# Substitutions in a nanobody designed against a Roseitalea DUF2285 protein

The starting design is a 112-residue nanobody (VHH) modelled against a largely helical site on a DUF2285 domain-containing protein from Roseitalea. All structures and binding effects described here come from computation rather than experiment.

Target sequence (possibly a single domain of the protein): MRAYRDLAPTDEMLTGYDRRCFKLYIMLIDADDAGVPWDDSYPHLFDEPIGAHRQQAERRHRSHLHRARWMTAAGYRQLL

Starting nanobody: EVQLVESGGGLVQAGGSLRLSCVASGIGASVNSMAWYRQPPGNERDWVATILPSGIFYADSVKGRFTVSRDNAKNTLYLQMNSLEPEDTATYYCWDYTRKIWGQGTLVTVSS

Modelled complex:
């Protein structure tokens, strides 16, 4: 919803949070593959302005992108 | 080499509508990850909307009035602009995120 965690999960198994983030993960990957700067896409993807907390926003984006990449490389097999 | 050509701009009265097109041509052309930008006279280029394979998102100033779409068979990106206002006056550009190229722009003038 609106309240994304500061950091994405690092669990070896898919979590309930991950399942709620599938759309976000796909969009993060698409934007990253296209070379969209993270701070251009962030307010729209996370439905949150960057504001004065740029380091927090960057960490949130980076951790969720890393999790999204894990999902495409390994984690998605838990859904077969 | 890929080129982007915008068209559909013109003069329209406030409250009117226009549909812009951006045609991508050349070997390997695609419109998968694209954006619309606009540059009001004497101002900086502003982001309008982005379309990715997974979704579309819009600047707050155009939400509900503008709609982006594409036709992959024609390698064409569209911007449907409704309820136009004088502050929408600008040169509109399409941008290809993958190839990092701009189109030439098409001028939209919205009169009172």
């Amino acid at each position: 919803m609106r309240a994304y965690r500061d950091l994405a999960p690092t669990d070896e198994m898919l979590t309930g949070y991950d399942r709620r983030c599938f759309k976000l993960y796909i969009m993060l990957i698409d934007a990253d593959d296209a070379g969209v700067p993270w701070d251009d896409s962030y307010p729209h993807l996370f439905d949150e302005p960057i504001g004065a907390h740029r380091q927090q926003a960057e960490r949130r984006h980076r951790s969720h992108l890393h999790r999204a990449r894990w999902m495409t490389a390994a984690g998605y097999r838990q859904l077969l | 080499e890929v080129q982007l050509v915008e068209s559909g701009g013109g003069l329209v009265q406030a409250g009117g509508s226009l549909r812009l097109s951006c045609v991508a041509s050349g070997i390997g052309a695609s419109v998968n990850s694209m954006a619309w930008y606009r540059q009001p006279p004497g101002n900086e280029r502003d982001w309008v909307a982005t379309i990715l394979p997974s979704g579309i998102f819009y600047a707050d100033s155009v939400k509900g009035r503008f709609t982006v779409s594409r036709d992959n068979a024609k390698n064409t990106l569209y911007l449907q602009m409704n309820s136009l206002e004088p502050e929408d006056t600008a040169t509109y550009y399409c941008w290809d995120y993958t190839r990092k190229i701009w189109g030439q722009g098409t001028l939209v003038t919205v009169s009172s």

Numbering is sequential along each chain, not by an antibody scheme. In the nanobody's CDR2, Leu52 lies against target Asp30 and Ala31, Pro53 against Asp30, and Phe57 against Met27 and His44. Binder Ser54 touches target Ile26 and Met27, hydrogen-bonds through its backbone to Lys23 and Asp30, and bonds to Asp30 through its side chain as well. Framework Trp47 meets target His44, while CDR3 Tyr97 rests on target Ala34 and the loop residue Val36.

Every substitution is in the binder. Each variant is made from, and compared with, the running best, initially the starting design.

## 1. Pro53Gln

Pro53Gln, in CDR2, is predicted to be neutral and is not kept. Proline's contact with target Asp30 gives way to a backbone hydrogen bond to the same residue. Glutamine has the backbone NH that proline lacks, but any gain may be offset by a more flexible loop.

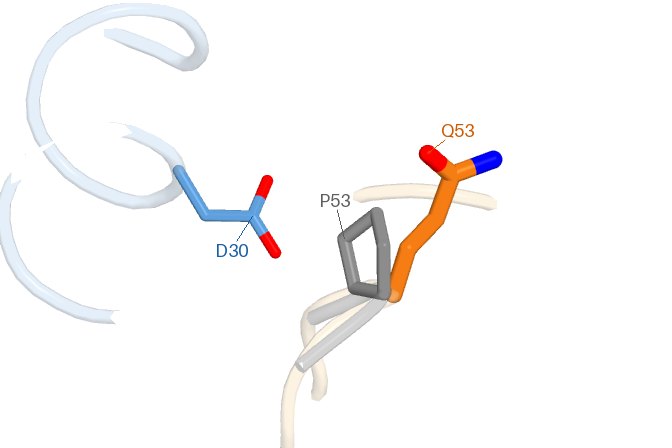
Pro53Gln beside target Asp30, with the old side chain in gray, the new one in orange and target residues in blue. Dashes in these pictures mark polar contacts in a single prediction; the text follows the consensus of the predictions, so the two can differ.

## 2. Tyr97Val

Tyr97Val, in CDR3, scores below the running best and is dropped. Tyrosine covers target Ala34 and Val36, whereas the valine variant cannot be placed reliably on the target. Although this patch is nonpolar, a short branched side chain presumably cannot reproduce the fit of the phenol ring.

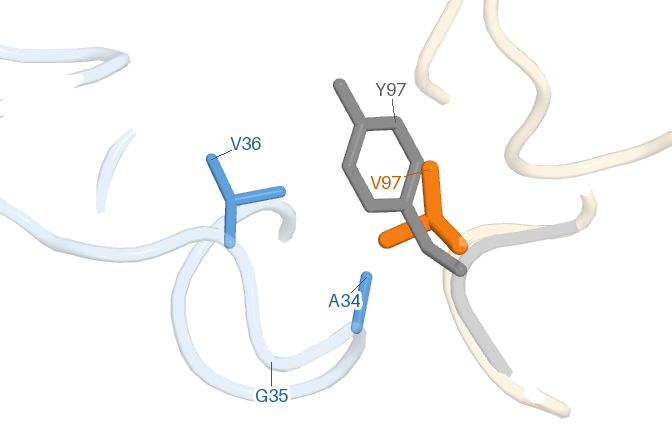
Tyr97Val laid onto the earlier design's pose, near target Ala34, Gly35 and Val36.

## 3. Ser54Gly + Phe57Trp

The CDR2 pair Ser54Gly + Phe57Trp is expected to reduce affinity and is set aside. No dependable binding arrangement emerges. Glycine removes the hydroxyl that bonds to target Asp30, and tryptophan enlarges the ring lying against target Met27 and His44. Either could be responsible.

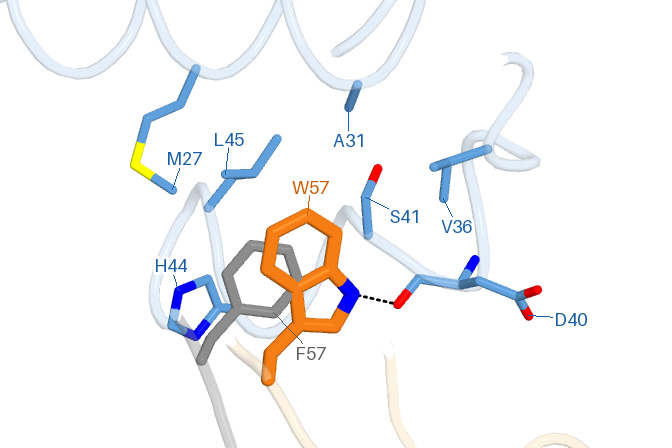
Phe57Trp among target residues including Met27, Ser41, His44 and Leu45.

## 4. Ser33Asp + Phe57Leu

Ser33Asp + Phe57Leu, in CDR1 and CDR2 respectively, scores level with the running best and is not retained. Binder Asp33 sits against target Ala34, which serine only grazes. Leu57 keeps phenylalanine's contacts with target Met27 and His44 and adds Ser41 and Leu45. Meanwhile, binder Trp47 shifts from target His44 to Asp40, Pro53 leaves target Asp30, and Ser54 leaves target Met27. The gains and losses may simply cancel.

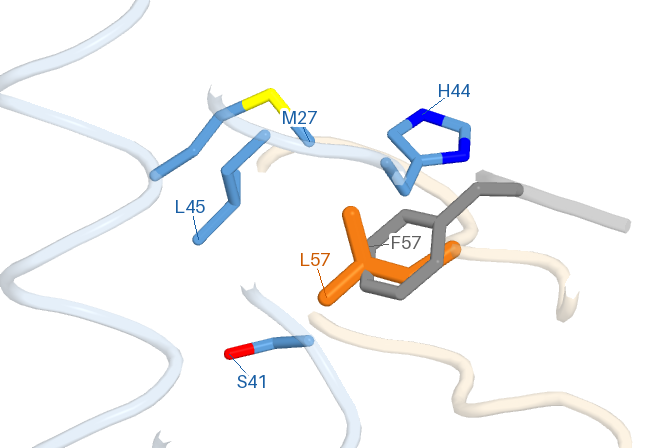
Phe57Leu with target Met27, Ser41, His44 and Leu45.

## 5. Ser54Ala + Tyr97Phe

The predicted effect of Ser54Ala + Tyr97Phe, in CDR2 and CDR3, is negative, and the pair is discarded. The position of the nanobody becomes uncertain. Each substitution deletes just a hydroxyl, one from the serine bonded to target Asp30 and the other from the ring over target Ala34 and Val36. At least one hydroxyl seems to matter, and serine's has the evident partner, but the variant does not separate them.

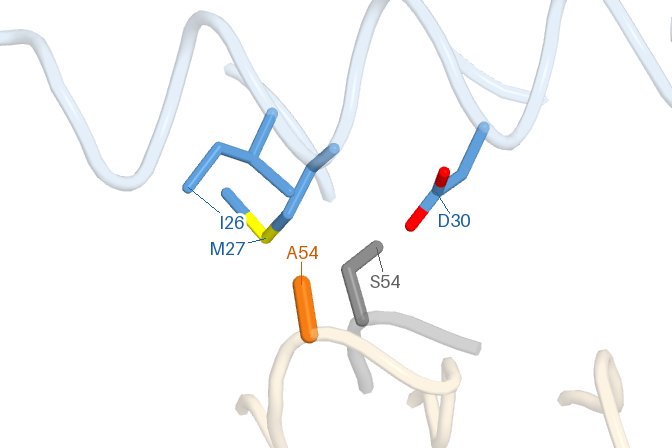
Ser54Ala beside target Ile26, Met27 and Asp30.

## 6. Tyr58His + Tyr97Ile

Tyr58His + Tyr97Ile, in CDR2 and CDR3, underperforms in silico and is not adopted. The model finds no convincing placement. Binder Tyr58 only brushes target His44, whereas Tyr97 lies firmly on target Ala34 and Val36. Isoleucine is branched and aliphatic like the valine of variant 2, making position 97 the likelier cause.

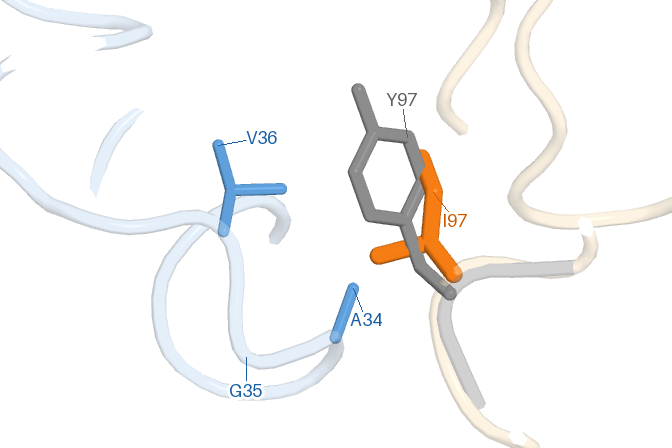
Tyr97Ile laid onto the earlier design's pose, near target Ala34, Gly35 and Val36.

## 7. Tyr58His

Alone, Tyr58His is predicted to be harmless but brings no gain, so the running best stands. Histidine skims target His44 much as tyrosine does, consistent with a peripheral role for this CDR2 position. This points to Tyr97Ile as the source of the loss in variant 6.

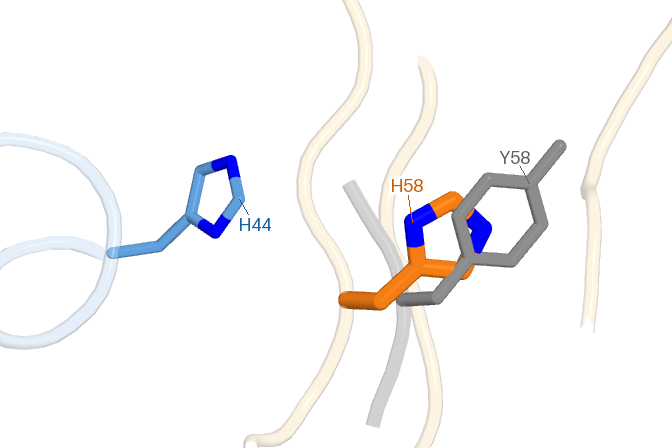
Tyr58His near target His44.

## 8. Ser54Leu

Ser54Leu is predicted to be harmful and is dropped. The CDR2 serine fits against target Ile26 and Met27 while hydrogen-bonding to Lys23 and Asp30; with leucine, the complex is poorly defined. Leucine might seem suited to those nonpolar neighbors, but it probably crowds the site, and its side chain offers the Asp30 carboxylate no hydrogen bond.

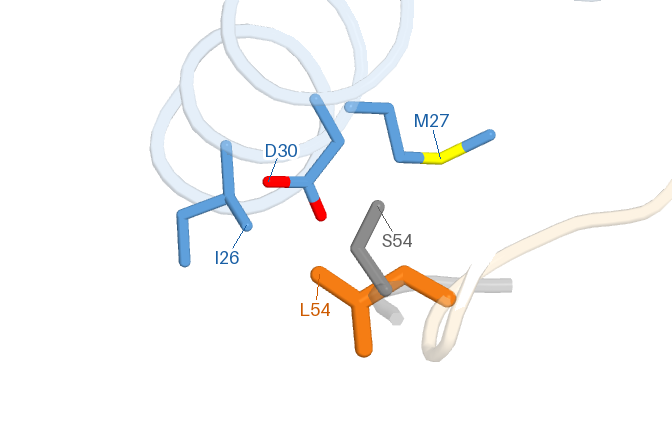
Ser54Leu next to target Ile26, Met27 and Asp30.

## 9. Tyr58Asn + Lys100Ser

Tyr58Asn + Lys100Ser, in CDR2 and CDR3, scores below the running best and is rejected. No trustworthy arrangement is obtained, although binder Tyr58 and Lys100 make only glancing contact with target His44 and Gly35, respectively. The contacts do not explain the loss.

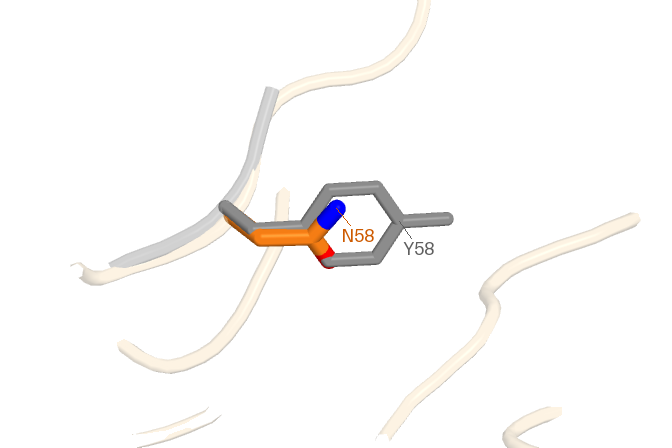
Tyr58Asn laid onto the earlier design's pose, with no target residue close enough to be drawn.

## 10. Ser30Asn + Thr98Leu

Ser30Asn + Thr98Leu, in CDR1 and CDR3, is expected to enhance affinity and becomes the running best. Binder position 30 has no persistent target contact with either side chain. Leu98 settles against target Ala34, which threonine scarcely reaches. A longer nonpolar side chain meeting the alanine methyl is a plausible explanation, though neither substitution is tested alone. In this design, binder Ser54 engages target Met27 and Asp30, and Phe57 lies against target Ser41 and His44.

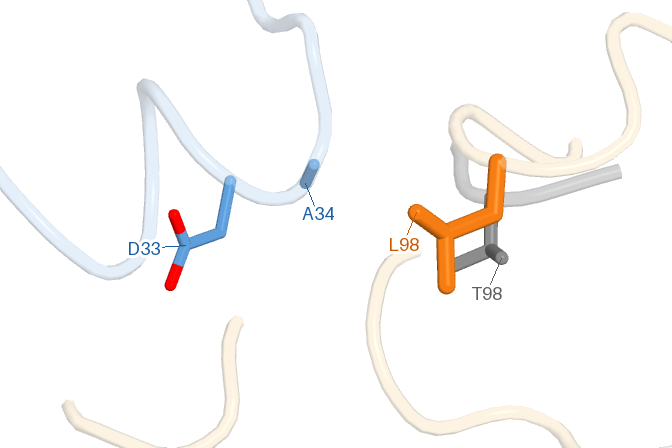
Thr98Leu beside target Asp33 and Ala34.

## 11. Ser54Asn + Phe57Leu

The CDR2 pair Ser54Asn + Phe57Leu scores far below the running best and is discarded. With both the serine at target Asp30 and the ring at target Ser41 and His44 replaced, the binding mode is unresolved. Leu57 is tolerated in variant 4, albeit in another background, so suspicion falls on Asn54. Asparagine can donate hydrogen bonds but may be too large to take serine's place.

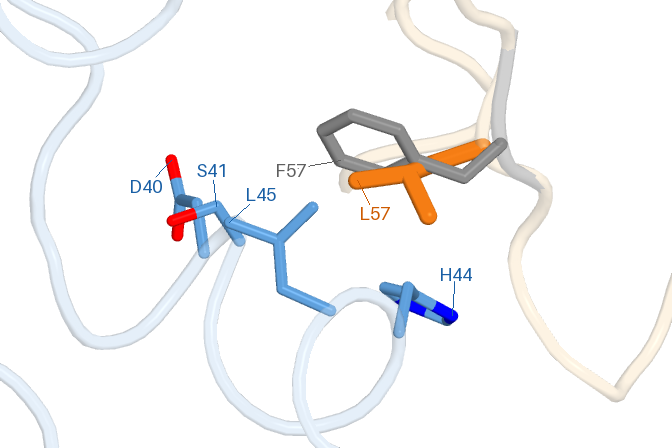
Phe57Leu laid onto the earlier design's pose, near target Asp40, Ser41, His44 and Leu45.

## 12. Tyr97Leu

Tyr97Leu has a strongly negative predicted effect and is not kept. Without the CDR3 tyrosine over target Ala34 and Val36, the nanobody again lacks a well-defined position. Leucine thus joins valine and isoleucine, suggesting that this patch calls for tyrosine's flat ring, its hydroxyl or both, beyond hydrophobicity alone.

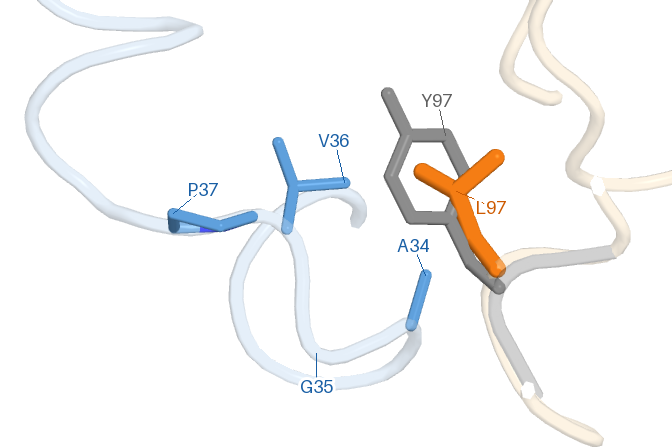
Tyr97Leu laid onto the earlier design's pose, near target Ala34, Gly35, Val36 and Pro37.

## 13. Gly55Tyr

Gly55Tyr, in CDR2, leaves predicted affinity essentially unchanged and is not carried forward. Glycine hardly meets target Met27, while tyrosine lies against both Met27 and Leu45. Binder Leu52 gains contact with target Val36, and Ser54 loses contact with target Met27. There is evidently room for a ring, but its added contacts may only repay the cost of replacing a flexible glycine.

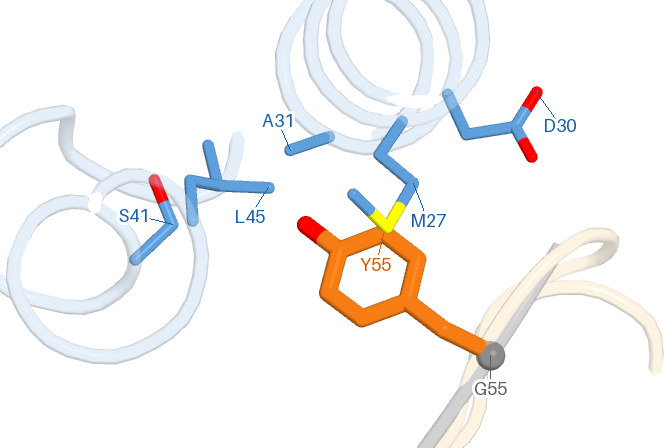
Gly55Tyr among target Met27, Asp30, Ala31, Ser41 and Leu45.

## 14. Ser54Leu

Introduced into the current running best, Ser54Leu underperforms by a wide margin in silico and is dropped. The serine's contact with target Met27 and hydrogen bonds to Asp30 give way to an indeterminate complex, as in variant 8. The preference for a small hydroxyl-bearing residue at this CDR2 position appears to hold in both backgrounds.

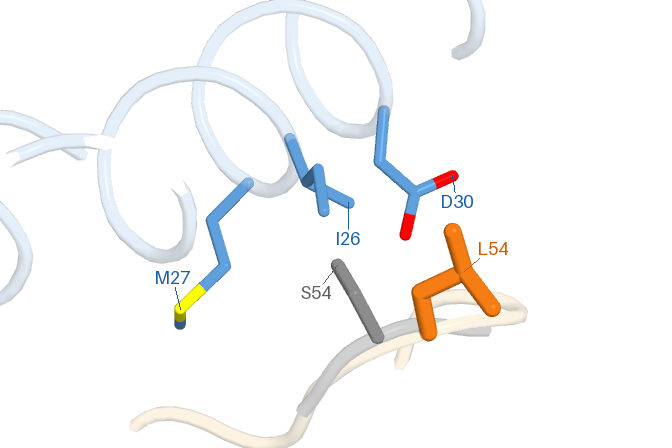
Ser54Leu alongside target Ile26, Met27 and Asp30.

## 15. Arg99Gly

Arg99Gly, in CDR3, is predicted to be helpful and is carried forward as the running best. Neither arginine nor glycine makes lasting contact with the target, so the contacts leave the gain unexplained. Glycine might ease the loop conformation that presents binder Tyr97 and Leu98, but this is conjecture.

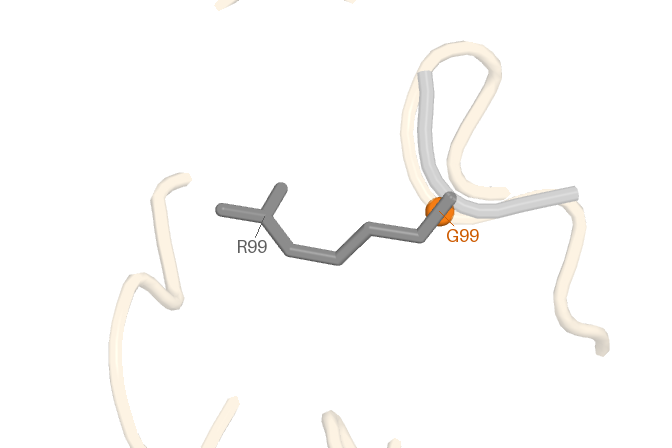
Arg99Gly, with no target residue near enough to be drawn.

## 16. Ser33Asn

Ser33Asn, in CDR1, is expected to reduce affinity and is set aside. Asparagine comes up against target Ala34, which serine only grazes. Aspartate makes the same contact in variant 4 without a net gain for that pair. A larger polar group may be poorly repaid for giving up water beside a methyl group, so closer contact need not be favorable.

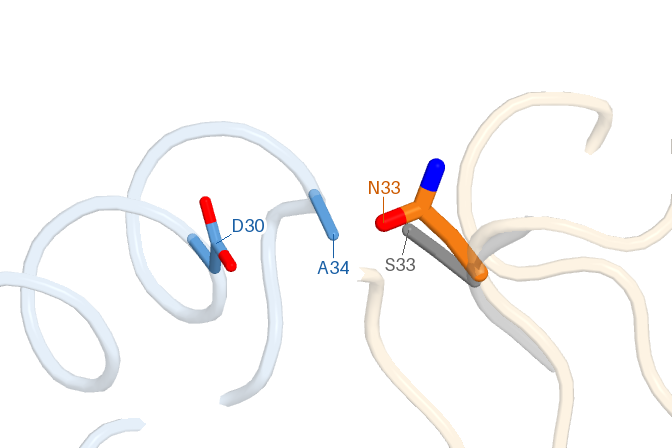
Ser33Asn near target Asp30 and Ala34.

## 17. Gly55Trp

Gly55Trp outperforms the running best in silico and replaces it. Where the CDR2 glycine just skims target Met27, tryptophan spreads across Met27, Ser41, His44 and Leu45 and hydrogen-bonds to the Met27 backbone. Binder Ser54 gives up its own contact with that methionine. Tyrosine in variant 13 lacks both this bond and the reach to Ser41 and His44, so the broader indole and its NH donor probably account for the difference.

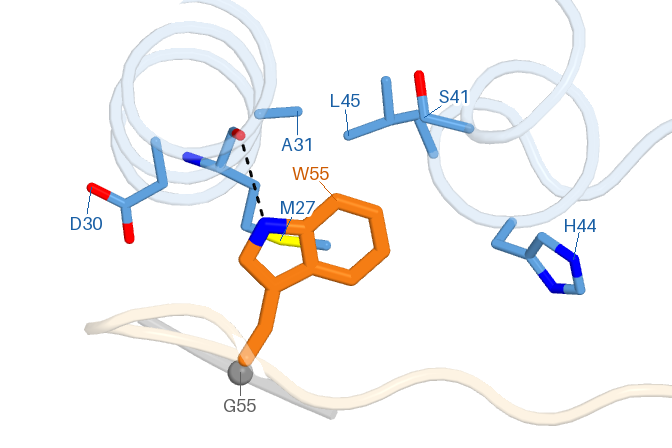
Gly55Trp with target Met27, Asp30, Ala31, Ser41, His44 and Leu45.

## 18. Phe57Gln + Leu98Lys

Phe57Gln + Leu98Lys, in CDR2 and CDR3, is predicted to be very harmful and is rejected. Gln57 retains phenylalanine's contact with target His44 but loses Ser41. Lys98 still meets target Ala34, and binder Leu52 gains target Val36. Much of the contact therefore survives, suggesting that the cost lies in putting polar or charged groups where nonpolar ones were. The share of each substitution is unknown.

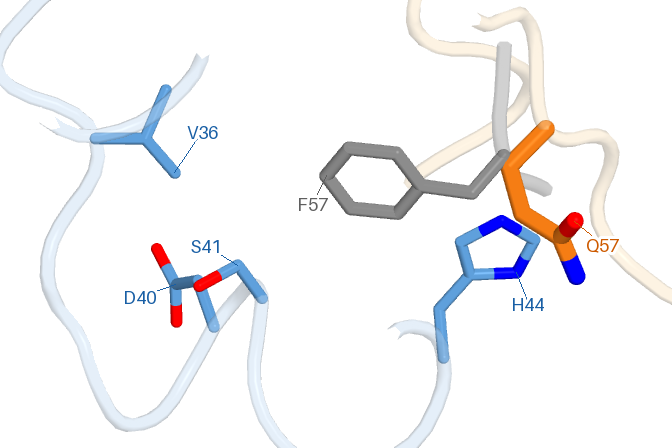
Phe57Gln among target Val36, Asp40, Ser41 and His44.

## 19. Leu52Val

Leu52Val, in CDR2, is expected to reduce affinity sharply and is not kept. Leucine spans target Asp30 and Ala31, whereas valine reaches only Asp30. Shortening the side chain by one carbon probably leaves a gap over the Ala31 methyl.

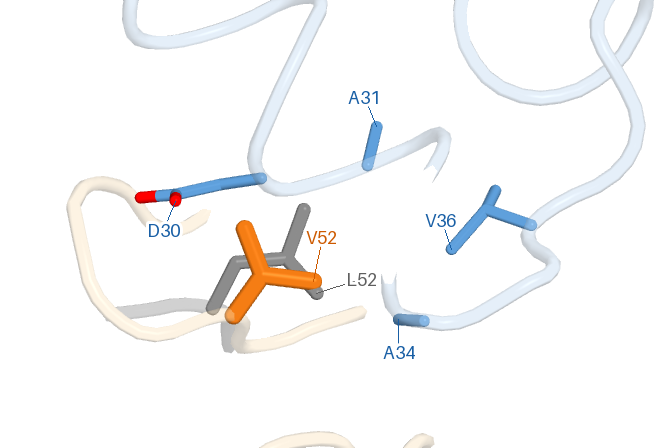
Leu52Val near target Asp30, Ala31, Ala34 and Val36.

## The final design

The best design overall is variant 17, which carries Ser30Asn + Gly55Trp + Thr98Leu + Arg99Gly. It scores far above the starting design, and its modelled interface is of moderate confidence.

Final nanobody: EVQLVESGGGLVQAGGSLRLSCVASGIGANVNSMAWYRQPPGNERDWVATILPSWIFYADSVKGRFTVSRDNAKNTLYLQMNSLEPEDTATYYCWDYLGKIWGQGTLVTVSS

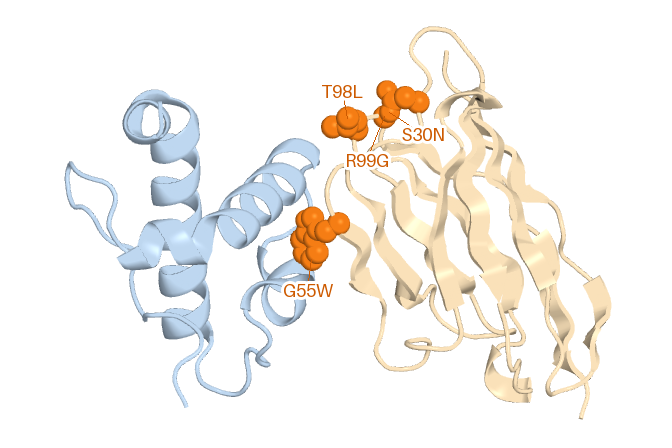
The whole final complex, with the target in pale blue, the binder in pale orange and side chains that differ from the start as orange spheres.

## What the predictions favor against this target

The predictions favor a CDR2 that combines a small polar residue with larger nonpolar neighbors. Binder Ser54 hydrogen-bonds to target Asp30, and Leu52 is long enough to reach target Ala31. Trp55 covers target Met27, Ser41, His44 and Leu45 while bonding to the Met27 backbone; tyrosine there brings no predicted gain. Beside it, position 57 appears to suit a nonpolar side chain, phenylalanine or possibly leucine, and framework Trp47, never varied, also meets target His44.

In CDR3, the predictions favor Tyr97 over target Ala34 and Val36, with Leu98 alongside, although the evidence at position 98 comes only from paired substitutions. Gly99 is preferred to arginine for reasons the contacts do not reveal. Binder positions 53 and 58 tolerate glutamine and histidine, respectively.

The changes to avoid, on these predictions, are replacing Ser54 or Tyr97, shortening Leu52, placing asparagine at binder position 33, and making positions 57 and 98 polar together. Added contact alone does not ensure a predicted gain: the side chain's shape and chemistry must also suit the target surface it meets.